Substitutions in a minibinder against a Paracoccus META domain-containing protein

Target sequence: MRCSDLAKLAAVTFIAGCAPVAAPPLDGSYRLAGIDGAPIAGTANLQIDGATLSGHGPCNRFHAQNLSQWPQIDLTAIASTRRLCVQDGGEAAFLAALGQVETARRTRDVLTLSGPDHILRFTAE

Starting binder sequence: GFAKYLKNGSVAIFELDPNGTHIKVTAKTKDDILVAIDSADLSADQKERLRNGKFSKNKDGNWYVQI

The site is a target strand running from Ala77 to Ser80, flanked by loops carrying Asp74, Thr76 and Arg82, beside a helix carrying Ala92, Leu95, Ala96 and Gln100. The binder's first strand lies along it, with backbone hydrogen bonds from Ala3 to the target's Ser80 and from Tyr5 to the target's Ile78.

All structures here are predicted, and every verdict on binding is computed from them, not measured. Each trial alters the parent sequence, meaning the best binder so far, and is compared with it.

Q: The binder's Tyr5 packs against the target's Ser80, Leu95 and Ala96. What does Y5K do?

A: It is expected to reduce affinity sharply, and the binder has no reliable placement. A flexible, charged lysine is probably a poor replacement for a ring against this largely nonpolar patch.

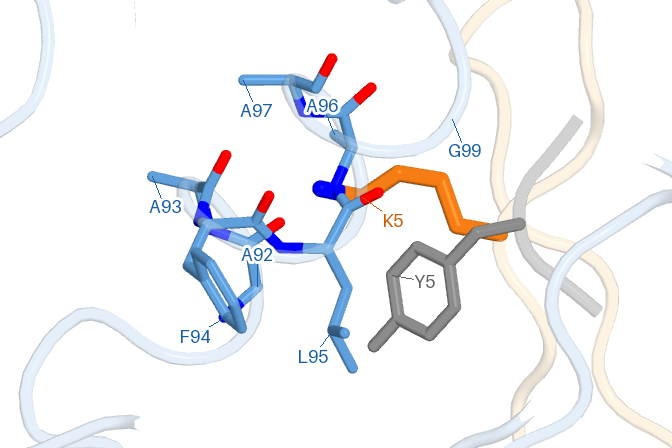
Y5K laid onto the parent's pose near the target's Leu95 and Ala96, with the old side chain gray, the new one orange and target residues blue. In every panel, a dashed line is a polar contact in that particular model; the text follows the consensus of the predictions, so the two can differ.

Q: The binder's Asn8, in a loop, only grazes the target's Gln100. How does N8I fare?

A: It comes out far behind in the prediction, with no dependable binding position. So light a contact does not explain this. Asparagine may support a turn that branched isoleucine cannot adopt.

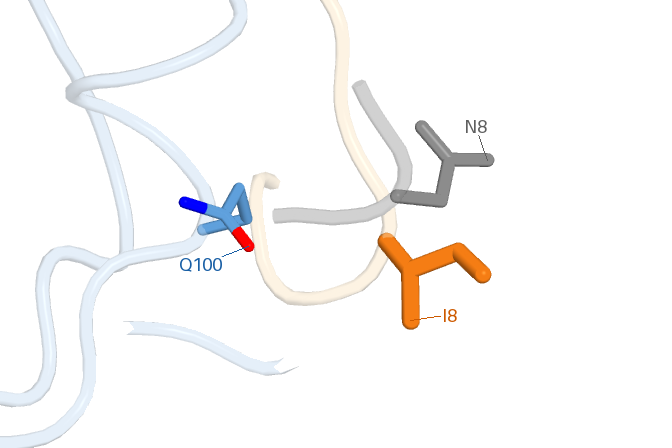
N8I beside the target's Gln100.

Q: The binder's Glu15, on its second strand, brushes the target's Arg82, while Lys28 has no steady target contact. What follows from E15D with K28P?

A: The pair is expected to enhance affinity and joins the parent sequence. Asp15 forms a salt bridge with Arg82, Pro28 stays out of the interface, and the binder's Tyr5 loses contact with the target's Ala96. The shorter acid may position its charge better, though proline could also help by stiffening its loop.

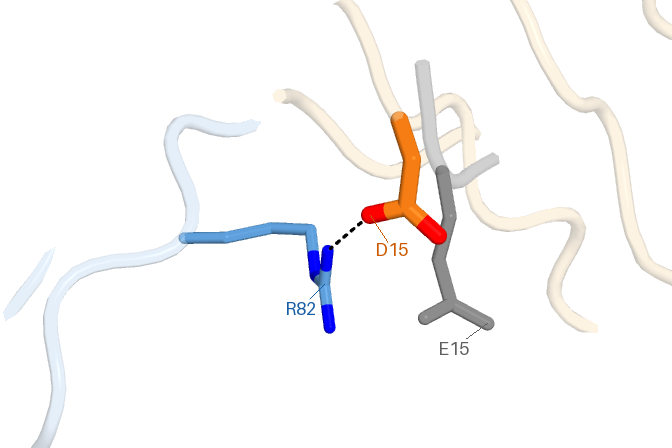
E15D beside the target's Arg82.

Q: The binder's Leu6, on the first strand, and Ser39, on the first helix, each skim the target's Ala77. What about L6T with S39T?

A: This variant falls far behind in the prediction and cannot be placed reliably. The faint contacts offer no explanation, and either threonine could be responsible.

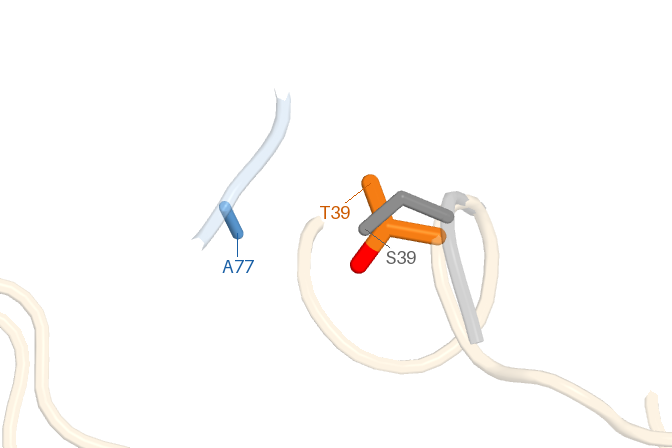
S39T laid onto the parent's pose near the target's Ala77.

Q: The binder's Phe2 grazes the target's Ser80 and Arg82, and Lys4 packs on Ala77 and Ala79 while hydrogen bonding to Ala77's backbone. Its Lys7 makes a salt bridge with the target's Asp74 and a backbone hydrogen bond to Gln100, and Asp15 pairs with Arg82. What happens with F2W, K4Y, K7V and D15Q together?

A: They are expected to reduce affinity greatly, and no credible pose emerges. Removing the charges behind both salt bridges is a plausible cause, but the bulkier rings may also contribute.

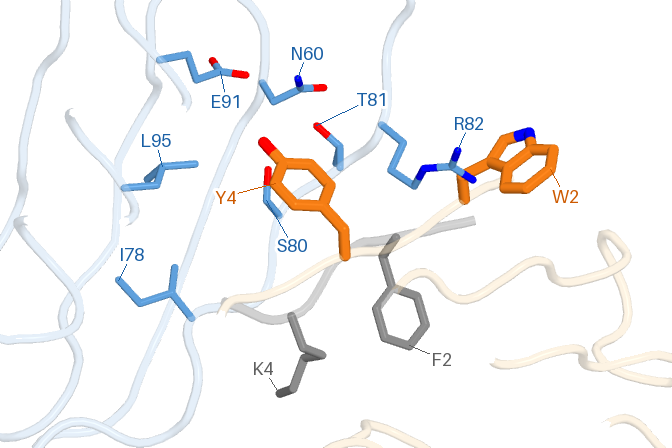
K4Y and F2W laid onto the parent's pose near the target's Ile78, Ser80, Thr81 and Arg82.

Q: The binder's Lys7 engages the target's Asp74 and Gln100. How does K7R, which retains the positive charge, compare?

A: It comes out behind. Arg7 keeps both the salt bridge and the backbone hydrogen bond, so the contacts leave the predicted loss unexplained. Its broader charged tip may fit less comfortably.

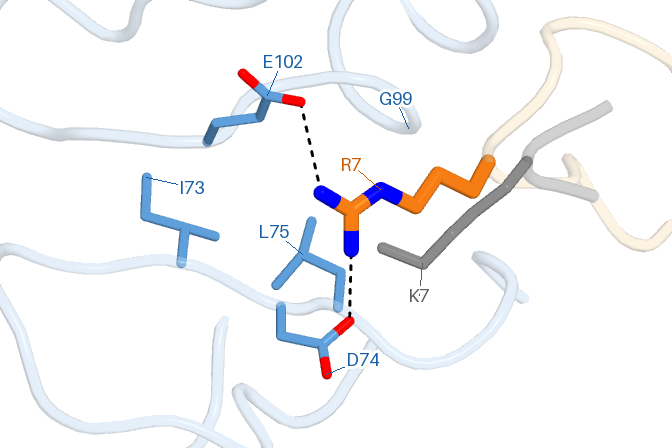
K7R near the target's Asp74, Leu75 and Gly99.

Q: The binder's Lys4 lies over the target's Ala77 and Ala79 and hydrogen bonds to the backbone of Ala77. What does K4I do?

A: It is expected to enhance affinity and is carried forward. Ile4 gives up the hydrogen bond but packs on both alanines, while the binder's Lys7 trades its bond to the target's Gln100 for a backbone pairing with Thr76. Isoleucine favors strands and probably suits these small nonpolar neighbors better.

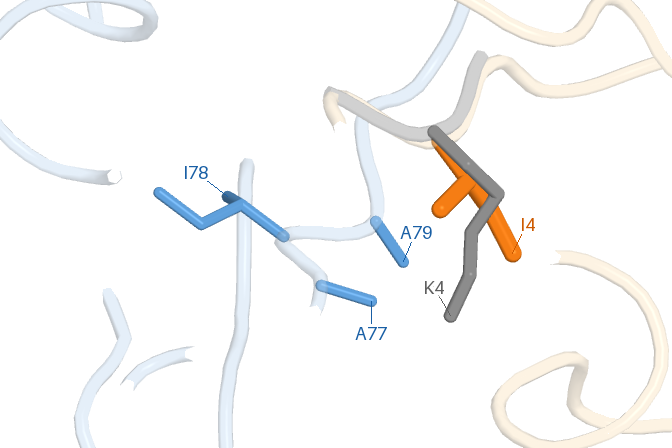
K4I over the target's Ala77, Ile78 and Ala79.

Q: The binder's Ile4 covers the target's two strand alanines, Lys7 binds Asp74 and Thr76, Ile13 packs on Arg82, and Ser39 grazes Ala77. How do I4M, K7L, I13V and S39T fare as a set?

A: They land far behind in the prediction, without a trustworthy pose. Leucine cannot form the salt bridge to the target's Asp74, which may matter, although no substitution can be singled out.

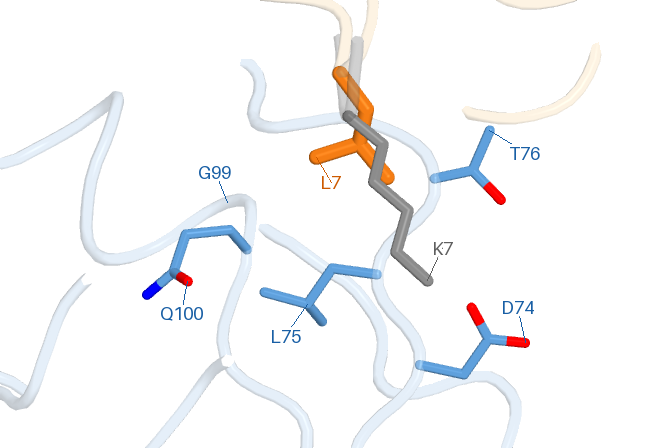
K7L near the target's Asp74, Thr76 and Gln100.

Q: Gly1, at the binder's tip, makes only glancing contact with the target's Arg82. What is the effect of G1D?

A: It is expected to reduce affinity, even though Asp1 gains a salt bridge with Arg82. The contacts do not account for this. The arginine already pairs with the binder's Asp15, so another acid may have little to add.

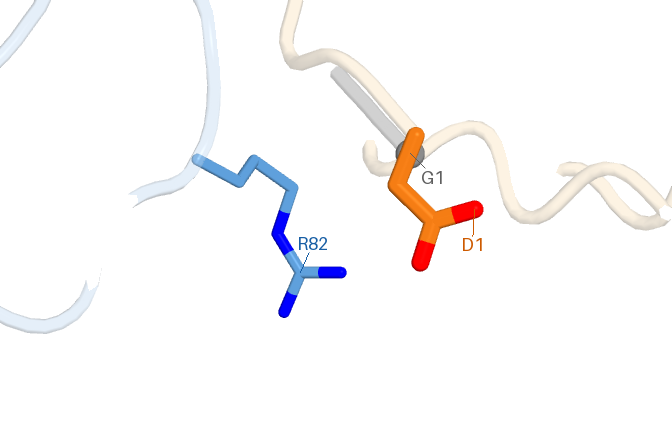
G1D beside the target's Arg82.

Q: The binder's Ala3 pairs with the backbone of the target's Ser80 and packs on Arg82, while Lys7 holds Asp74 and Thr76. What comes of A3Y with K7L?

A: A large drop in affinity is expected, and the binder's position becomes uncertain. Tyrosine may crowd the paired strands, and leucine removes the charge facing the target's Asp74. Their effects cannot be separated.

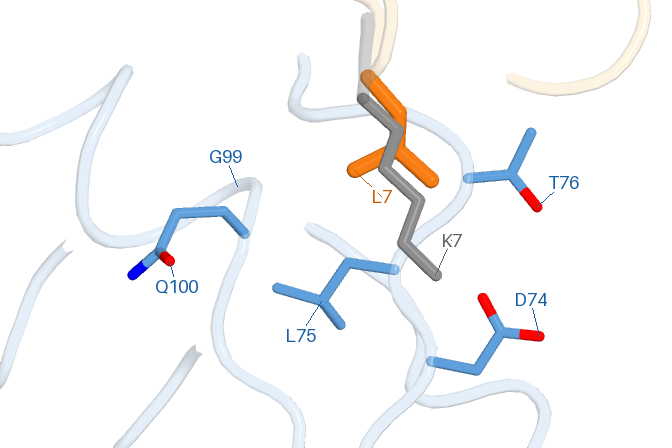
K7L near the target's Asp74, Leu75 and Thr76.

Q: The binder's Ile4 rests on the target's Ala77 and Ala79. How does I4F compare?

A: It comes out behind in the prediction. Phe4 touches the same alanines, so the ring reaches no new partner. Isoleucine's compact, branched shape probably fits this surface better.

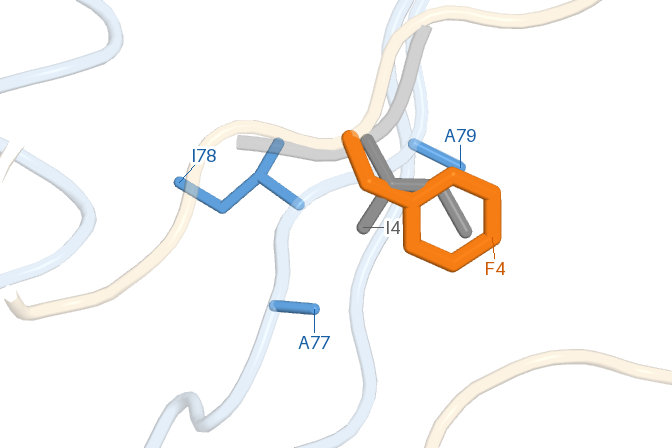
I4F over the target's Ala77, Ile78 and Ala79.

Q: The binder's Tyr5 now packs on the target's Ser80 and Leu95, with its backbone bonded to Ile78. What does Y5W do?

A: It comes out ahead in the prediction and enters the parent sequence. Trp5 keeps the backbone bond, packs on the target's Ile78, Ala92 and Leu95, and hydrogen bonds to Ser80. The larger ring system seems to fill the space between the target's strand and helix more fully, while offering a hydrogen bond donor.

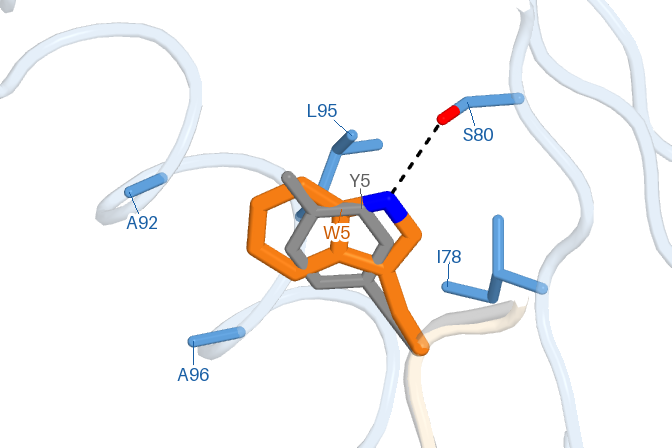
Y5W among the target's Ile78, Ser80, Ala92 and Leu95.

Q: The binder's Ser39 just reaches the target's Ala77, whereas Ile33, Ala44 and Lys59 make no steady target contact. What follows from I33A, S39H, A44E and K59S?

A: Together they are expected to enhance affinity, and all are kept. His39 packs on the target's Thr76 and Ala77, and the others remain out of contact. The histidine's added reach is a plausible reason, but the other substitutions could act through the binder's fold.

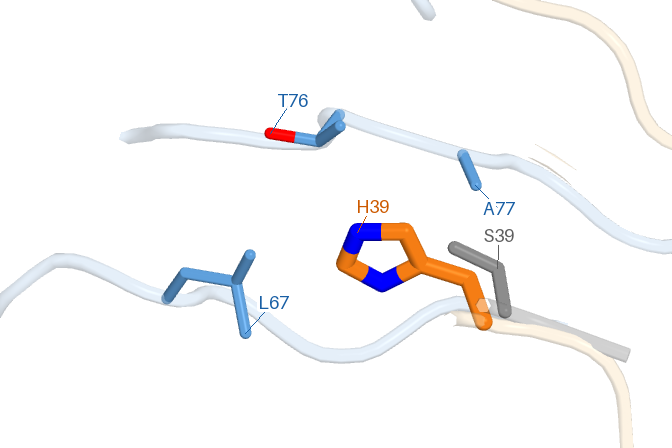
S39H near the target's Leu67, Thr76 and Ala77.

Q: The binder's Ile13, on the second strand, packs against the target's Arg82. How does I13E fare?

A: It comes out about level in the prediction, so Ile13 stays. Glu13 preserves the packing and adds a salt bridge with Arg82. The cost of taking an acid partly out of water may offset that attraction.

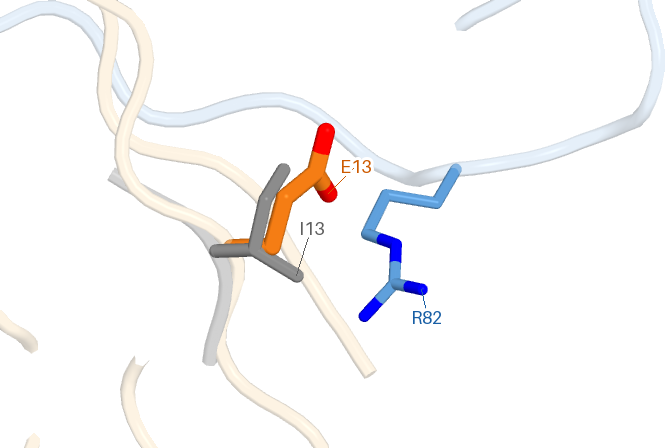
I13E beside the target's Arg82.

Q: The binder's Phe2 lightly touches the target's Ser80 and Arg82, and Asp15 forms a salt bridge with Arg82. What about F2L with D15E?

A: The pair is expected to reduce affinity. Leu2 keeps the same faint contacts, but Glu15 has no steady partner on the target. This fits the idea that the shorter aspartate is better placed, although the leucine may share responsibility.

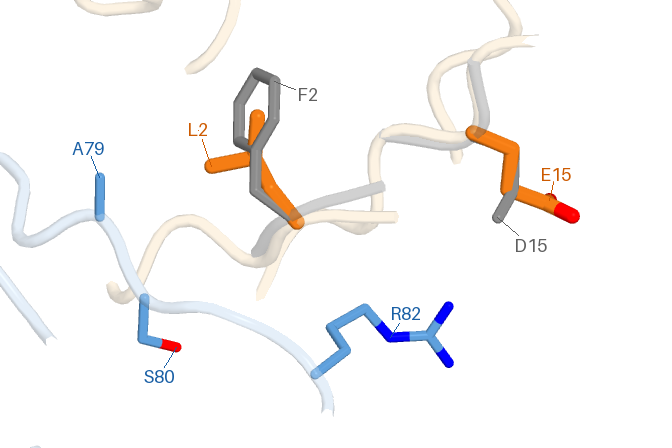
F2L and D15E near the target's Ala79, Ser80 and Arg82.

Q: The binder's Ile4 covers the target's Ala77 and Ala79, and Trp5 contacts Ile78, Ser80, Ala92 and Leu95. Its Leu6 skims the target's Thr76 and Ala77, and Asp15 pairs with Arg82. What happens with I4V, W5L, L6I and D15Q?

A: The variant comes out far behind in the prediction. Val4 packs only on the target's Ala79, and Leu5 only on Leu95, though its backbone bond survives. Ile6 still skims the surface, and Gln15 loses the salt bridge. New contacts, from the binder's His39 to the target's Leu67 and from the binder's Asp41 to the target's His63, apparently cannot make up for these losses.

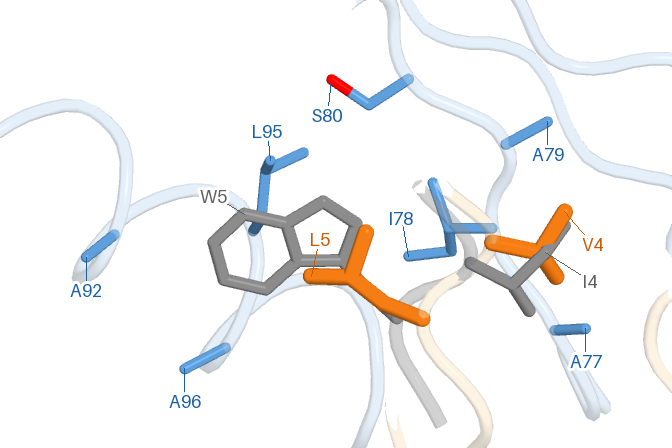
W5L and I4V near the target's Ala77, Ile78, Ala79 and Leu95.

Q: The binder's Trp5 spans the target's strand and helix, while Phe14 grazes the target's Arg82. What do W5I and F14Q do?

A: They are expected to reduce affinity steeply. Ile5 keeps its backbone bond and packing with the target's Ile78 but loses Ser80, Ala92 and Leu95. Gln14 still grazes Arg82, and the binder's Phe2 gains packing on the target's Ser80 and Thr81. Isoleucine is probably too short to reach the helix, though removing Phe14 could also unsettle the binder.

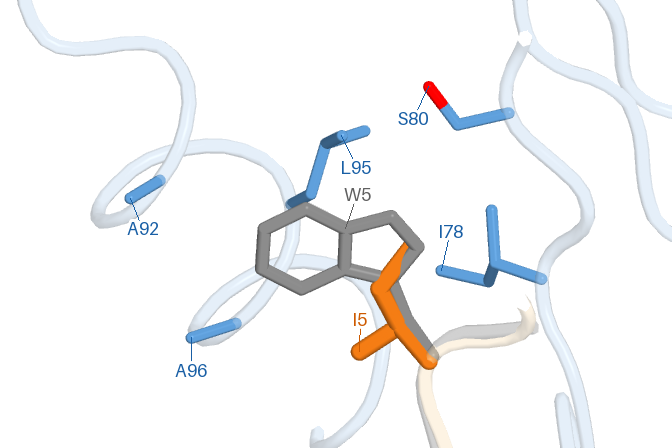
W5I among the target's Ile78, Ser80, Ala92 and Leu95.

Q: The binder's His39 packs on the target's Thr76 and Ala77. How does H39L compare?

A: It comes out behind in the prediction. Leu39 touches the same residues, but the binder's Ile4 loses its packing on Ala77. Histidine's flat, polar ring may fit better beside the threonine and leave room for Ile4.

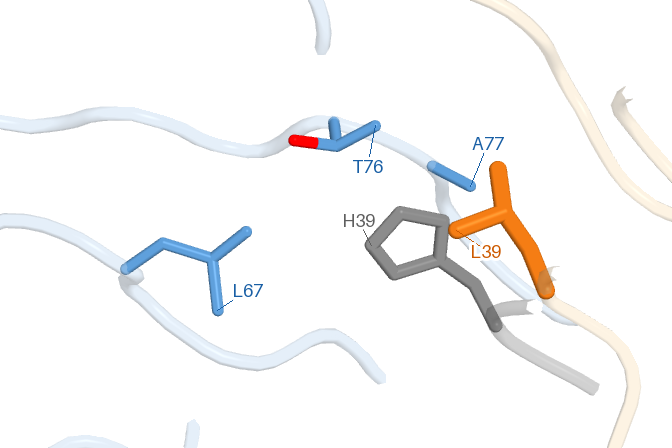
H39L near the target's Leu67, Thr76 and Ala77.

The best design overall carries K4I, Y5W, E15D, K28P, I33A, S39H, A44E and K59S. It comes out far ahead of the starting binder in the prediction, with a confidently modelled interface.

Final binder sequence: GFAIWLKNGSVAIFDLDPNGTHIKVTAPTKDDALVAIDHADLSEDQKERLRNGKFSKNSDGNWYVQI

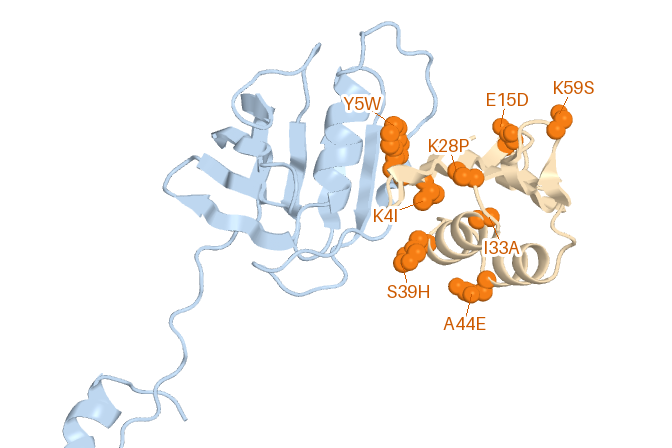
The whole final complex, with the target pale blue, the binder pale orange and side chains that differ from the start as orange spheres.

For this target, the predictions favor a binder strand that pairs through positions 3, 5 and 7 with the backbone of the target's Ser80, Ile78 and Thr76. Position 5 does best with a large aromatic side chain, tryptophan, reaching the target's Ala92 and Leu95. Position 4 prefers compact, nonpolar isoleucine over the target's alanines, and position 7 prefers lysine opposite Asp74.

Around the target's Arg82, the predictions favor aspartate at binder position 15, accept isoleucine or glutamate at 13, and retain a small alanine at 3, although positions 3 and 15 are never varied alone. Histidine at 39 outperforms leuc​ine against the target's Thr76 and Ala77.

They argue against lysine at 5, phenylalanine at 4, arginine at 7 and isoleucine in place of the loop's Asn8. Aliphatic side chains at 5 and uncharged ones at 7 or 15 also look risky, though these appear only in combinations. Additional acids aimed at the target's Arg82 bring no predicted gain, even when they form a salt bridge.